Substitutions in a minibinder against the response regulator UvrY

Target, UvrY from Chloroflexota (possibly one domain of the protein): MRMRILIADDQPKVRFALRVALERQPGSKVVSEAIDTTELLTQARSIHPDILLLDWSLPGIPAPDLLRELRRVCGEIAVIVLSEKPEIKPAALAVGADAFVSKGDPPEHLLEAINTCWRKQEENIGKKLQTATDPTQATNESKK

Starting binder, 70 residues: MRRSEYEKWFLQFAKEVLDAKKSGDANYNFLRNIFEYNLDIIEDKYEEYKGTDPESAELLKTAIDKTKKQ

Predicted structure:
């Protein structure tokens, strides 16, 4: 099973660089790109990616509103904010980002953030499947 | 993606990194860091292209040389 990643950044060189970086991760796949918050919300609703790589300066609605809408249409999505400015990390986390990575950092920091978010998502999926099936485990055949 | 398709991306990416350096693009350091992260693959392809595709070898060599930190 491969992580399904959406890249949201309005700069083509950045999106291509991210694709190059991610190709060394055989457990991941870039499934879509977005250049503004409108396109991002449309793609998230349609594709339900596992991980969003979100540029802090993406054109459109403000980050608090964007993250609220993302959680409504794709509540399981992990949001990793990217920025050239490391000082925005507290603001990114305060609006609900799951992680922050500076574009000035080595690419290993981004890849580690992705793997950490993915491990948490796998744990949550396993818990939800286990919780959903535990009440019915005694009646293994639940044809209704 | 197949390895051969992925390796063709590095020719295009070398061009993007060089263009960003030349133009003073704000993203140059971000692109350079990703280029350097992949130097093992890039140097292997450079050695392969030296014998088979000199134009591609020259592009990769130029990108390797121009992206070194001072």
């Amino acid at each position: 099973m491969r992580m399904r990643i959406l890249i949201a950044d309005d700069q083509p060189k950045v999106r291509f660089a991210l694709r190059v970086a991610l190709e060394r991760q055989p457990g991941s796949k870039v499934v879509s790109e977005a250049i503004d918050t409108t396109e991002l919300l449309t793609q998230a609703r349609s594709i339900h990616p596992d991980i969003l790589l979100l540029d802090w300066s993406l054109p459109g609605i403000p980050a608090p509103d964007l993250l609220r809408e993302l959680r409504r249409v794709c509540g399981e999505i992990a949001v990793i904010v990217l920025s050239e400015k490391p000082e925005i990390k507290p603001a990114a986390l305060a609006v609900g980002a799951d992680a922050f990575v500076s574009k000035g950092d080595p690419p290993e920091h981004l890849l580690e953030a992705i793997n950490t978010c993915w491990r948490k998502q796998e744990e949550n999926i396993g818990k939800k499947l286990q919780t959903a099936t535990d009440p019915t485990q005694a009646t293994n055949e639940s044809k209704k | 993606m197949r390895r051969s398709e992925y390796e063709k991306w590095f020719l295009q990416f070398a061009k993007e990194v060089l263009d960003a350096k030349k133009s003073g693009d704000a993203n140059y350091n971000f692109l350079r860091n990703i280029f350097e992260y992949n130097l093992d693959i890039i140097e292997d392809k450079y050695e392969e292209y030296k014998g088979t595709d000199p134009e591609s070898a020259e592009l990769l060599k130029t990108a390797i040389d121009k992206t070194k930190k001072q």

The target site comprises a helical face running from K13 to E23, further helical residues P107, E108 and L111, and loop residues Q11, R24, E84 and K103 to D105. The binder meets it with two helices and their connecting loop. All structures are computed models, and all binding outcomes are predictions drawn from them. Each variant is made from, and compared with, the best design so far.

Variant F30W/L31W enlarges two residues of the binder's second helix. F30 lies against target V14, A17, L18 and K103, and L31 against target K13 and A17. The prediction is a large loss in affinity. No reliable bound arrangement emerges, perhaps because one or both tryptophans are too bulky.

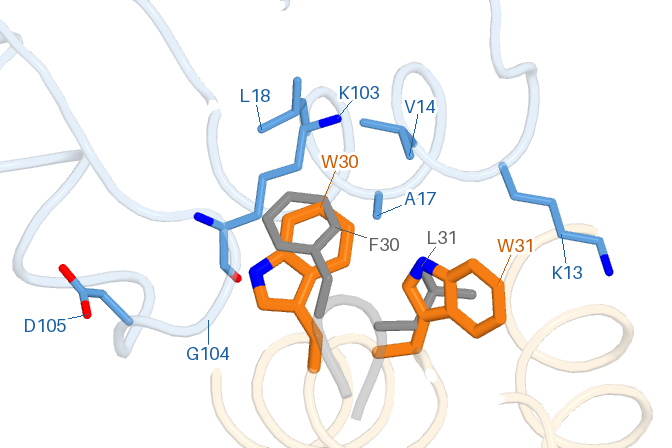
F30W/L31W near target K13, V14, A17, L18 and K103, with old side chains in gray, new ones in orange and target residues in blue. Only one of the repeated predictions is pictured each time, with dashes for its possible hydrogen bonds; a bond that most other predictions lack is treated as absent in the text.

In A26H/Y37F, binder loop residue A26 has no lasting target contact, while Y37, in the second helix, touches target R24, P107, E108 and L111 and hydrogen-bonds to the R24 backbone. Predicted binding improves, and both substitutions are carried forward. H26 reaches target E84, and F37 gives up R24 but keeps the other partners. The added loop contact may outweigh the lost hydrogen bond, although neither substitution is tested alone.

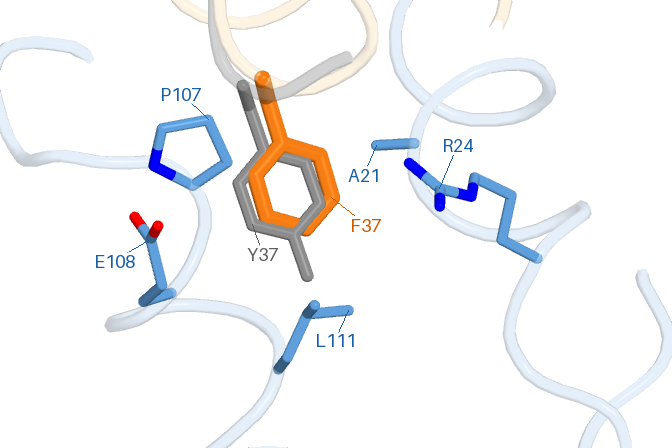
Y37F with target A21, R24, P107, E108 and L111.

I41Q changes a second-helix residue that rests on target R24. Predicted affinity goes down. Q41 makes no persistent contact, although binder N38 now meets R24. A nonpolar side chain probably suits the arginine's hydrocarbon stretch better than an amide does.

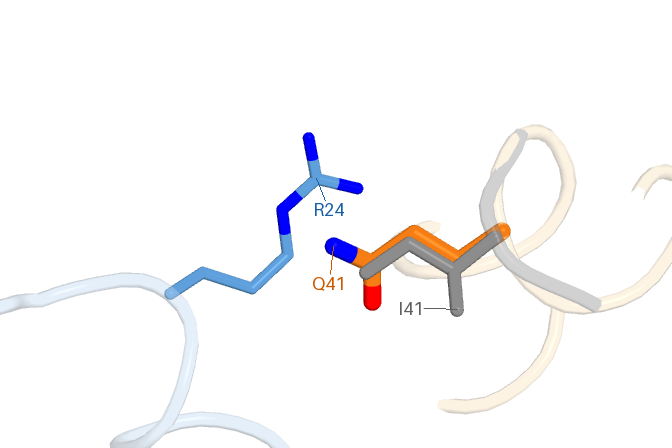
I41Q with target R24.

Y6H replaces a tyrosine early in the binder's first helix that lies against target E23 and R24. The substitution hurts modeled binding. H6 holds neither contact, suggesting that the smaller ring cannot reach them.

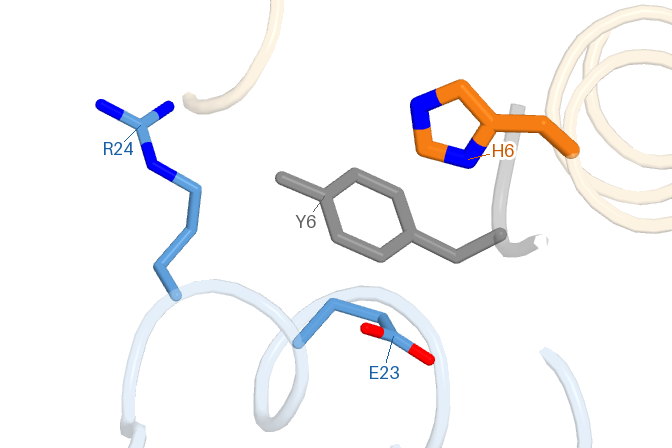
Y6H with target E23 and R24.

W9D/A20R alters the first helix, where W9 covers target F16, R19, V20 and E23, and A20 grazes target K13. Predicted engagement is greatly reduced. D9 retains only F16, R20 finds no stable partner, and binder K22 comes near the like charge of target K13. Lost aromatic surface and charge repulsion could both contribute.

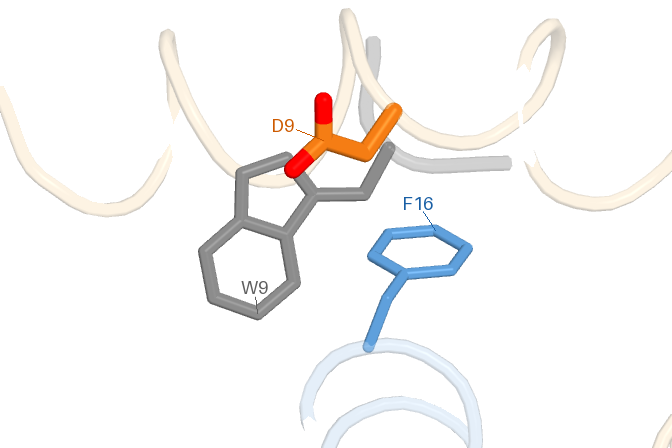
W9D with target F16, the old binder superimposed on the new pose.

F13I/N33Y changes one residue in each binder helix. F13 contacts target F16, A17 and V20, and N33 contacts target P107. Computed affinity falls sharply. Y33 spreads over target G104 to P107 and hydrogen-bonds to the G104 backbone, but I13 loses V20, and binder W9 loses target R19 and E23. The new contacts may fail to compensate for a loosened first helix.

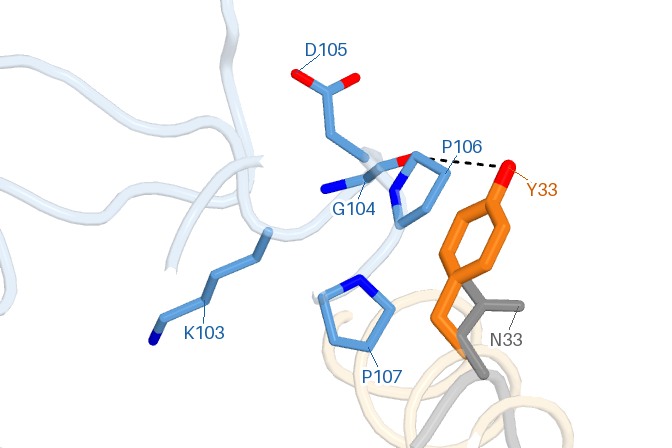
N33Y with target K103, G104, D105, P106 and P107.

In F10K/N27V, first-helix F10 sits on target V20, while N27, at the start of the second helix, hydrogen-bonds to target Q11 and touches V14. Predicted binding worsens. K10 has no lasting contact, and V27 touches target K13 and V14 but cannot make the side-chain hydrogen bond. Either loss could be responsible.

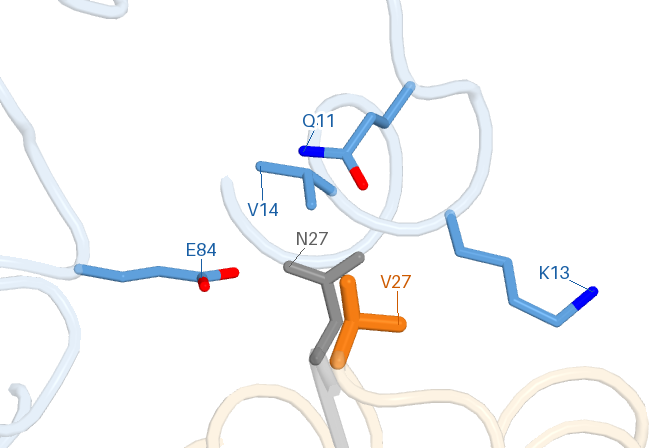
N27V with target Q11, K13, V14 and E84.

F30K replaces the binder ring lying among target V14, A17, L18 and K103. Predicted affinity drops steeply, and the model settles on no dependable complex. Lysine would bring a charge into a largely nonpolar patch, beside the target's own positive K103, which probably explains the loss.

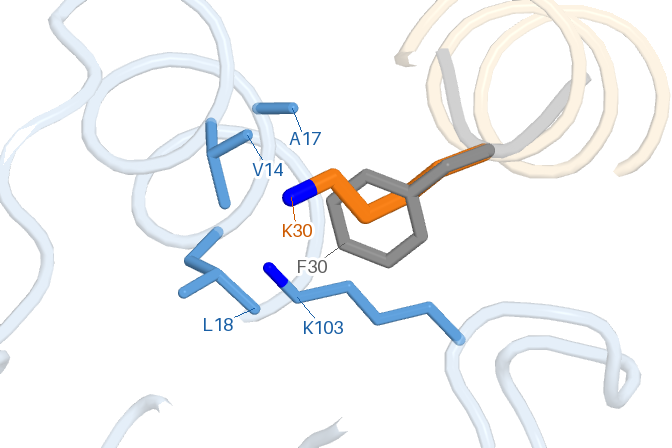
F30K with target V14, A17, L18 and K103, the variant superimposed on the earlier design's pose.

D40S removes a second-helix carboxylate that forms a salt bridge with target R24. The change hurts predicted binding. S40, short and neutral, makes no sustained contact. Binder F37 now touches R24, but this apparently does not replace the charge pair.

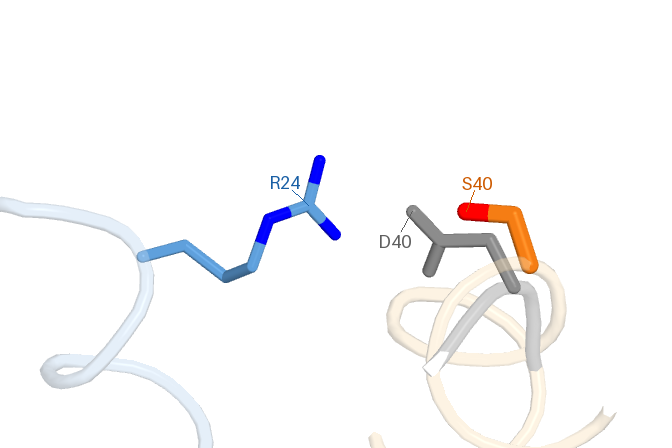
D40S with target R24.

N38A trims a second-helix residue that only brushes target V20 and R24. Modeled engagement is reduced. A38 brushes the same residues, so local contacts do not explain the result. Elsewhere, contacts shift, with binder W9 losing target V20 and E23.

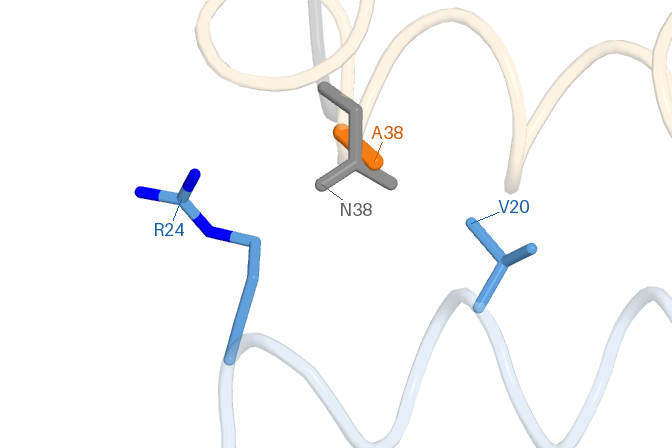
N38A with target V20 and R24.

E16P/I34M changes first-helix E16, which lies against target K13 and F16, and second-helix I34, which touches target A17, V20, A21 and P107. A large loss in affinity is predicted. P16 keeps only K13, M34 trades V20 and A21 for L18, and binder Y6 and W9 both lose target E23. Proline may distort the first helix, though its effect cannot be separated from the methionine's.

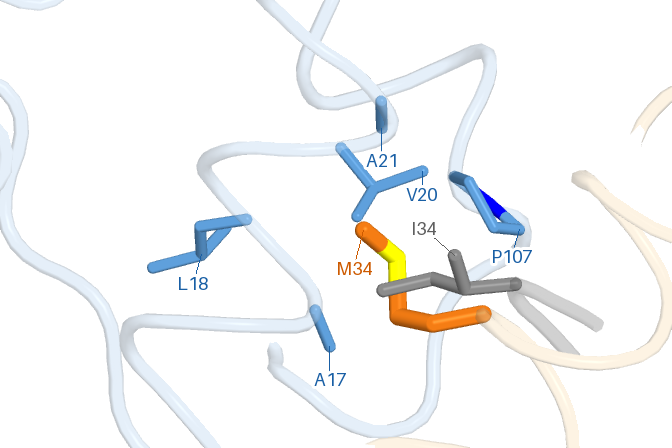
I34M with target A17, L18, V20, A21 and P107.

L31W, now alone, enlarges the binder leucine that contacts target K13 and A17. Predicted binding is much worse, again without a credible bound pose. Tryptophan probably does not fit so close to the target helix. This substitution would suffice to explain the F30W/L31W result, leaving the effect of F30W unknown.

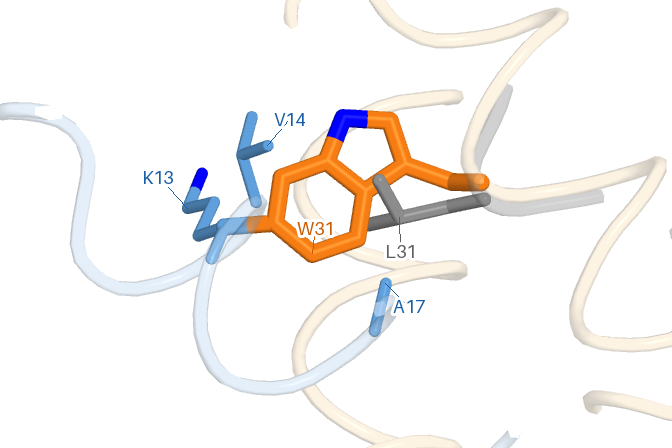
L31W with target K13, V14 and A17.

A20R is likewise tested singly, replacing the binder alanine that grazes target K13. Computed affinity goes down sharply. R20 has no stable contact, binder W9 loses target R19 and E23, and binder Q12 loses target F16. A long, positive side chain near K13 may displace the first helix. The W9D/A20R result therefore cannot be assigned to W9D.

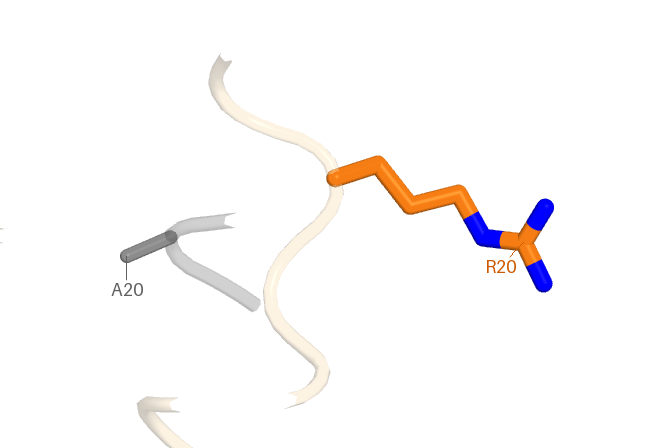
A20R, the old binder superimposed on the new pose, with no target residue near enough to draw.

D25E lengthens an acidic binder loop residue that, in the best design so far, makes only glancing contact with target K13. The substitution helps predicted binding and is carried forward. E25 lies along K13 and forms a salt bridge with it, probably because the extra methylene brings the carboxylate within reach. Binder L31 also gains target V14, while binder I34 loses target V20.

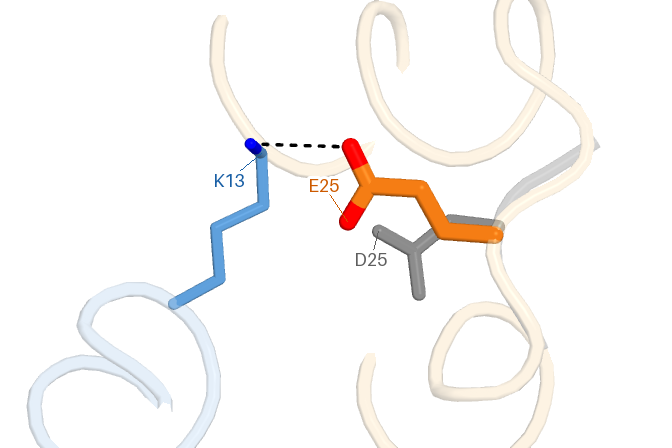
D25E with target K13.

F13L/L31V shrinks a nonpolar residue in each binder helix. F13 touches target F16, A17 and V20, and L31 touches target K13, V14 and A17. Predicted engagement is strongly reduced. L13 loses V20, as isoleucine did, and V31 keeps only K13. The smaller side chains probably leave gaps, despite a new salt bridge between binder E16 and target K13.

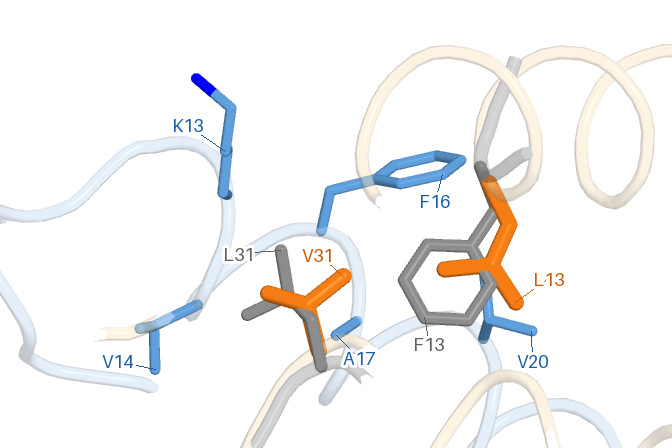
F13L/L31V with target K13, V14, F16, A17 and V20.

In F30Y/D40L, binder F30 contacts target V14, L18 and K103, and binder D40 pairs with target R24. The model predicts a large loss in affinity. Y30 keeps the same partners, but L40 forms no salt bridge, and binder L31 and N33 lose contacts. The missing charge pair fits the D40S result, and a hydroxyl in the nonpolar patch may add to the cost.

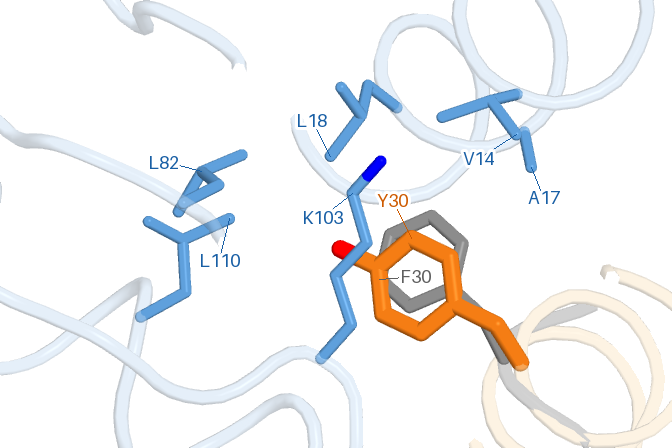
F30Y with target V14, A17, L18, L82, K103 and L110.

The best design overall is D25E/A26H/Y37F, which has a confidently modeled interface and is predicted to bind better than the starting binder.

Final binder: MRRSEYEKWFLQFAKEVLDAKKSGEHNYNFLRNIFEFNLDIIEDKYEEYKGTDPESAELLKTAIDKTKKQ

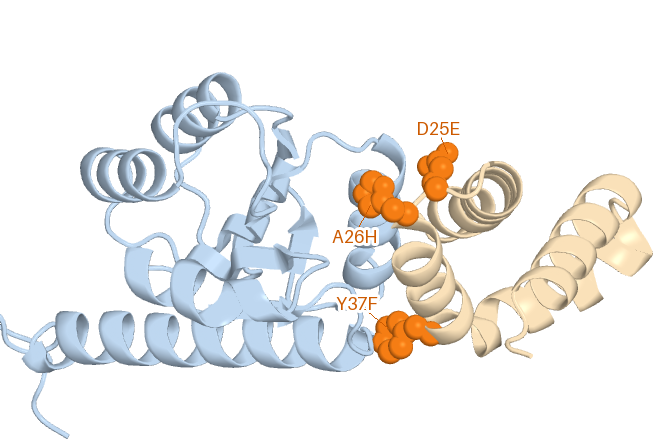
The final complex, with the target in pale blue, the binder in pale orange and side chains that differ from the start as orange spheres.

The predictions favor a closely fitted nonpolar center. Binder W9, F10 and F13 cover the target helix around F16 and V20, while binder F30, L31 and I34 cover target V14, A17, L18 and A21, and binder F37 lies on target P107 and L111. Single substitutions support phenylalanine over lysine at binder position 30, leucine over tryptophan at 31 and alanine over arginine at 20. Evidence for the first-helix aromatics at 9, 10 and 13 comes only from paired changes.

At the edges, the models favor acidic side chains that reach the target's positive charges, with binder E25 and D19 at target K13 and binder D40 at target R24. Binder Y6, N38 and I41 are also preferred around R24, and binder H26 and N27 supply hydrogen bonds to target Q11, with H26 also bonding to target E84. The predictions argue against new positive charge near target K13 or K103, excess bulk at binder position 31 and loss of the acid at 40, and, less certainly, against a smaller nonpolar center or proline within the first helix.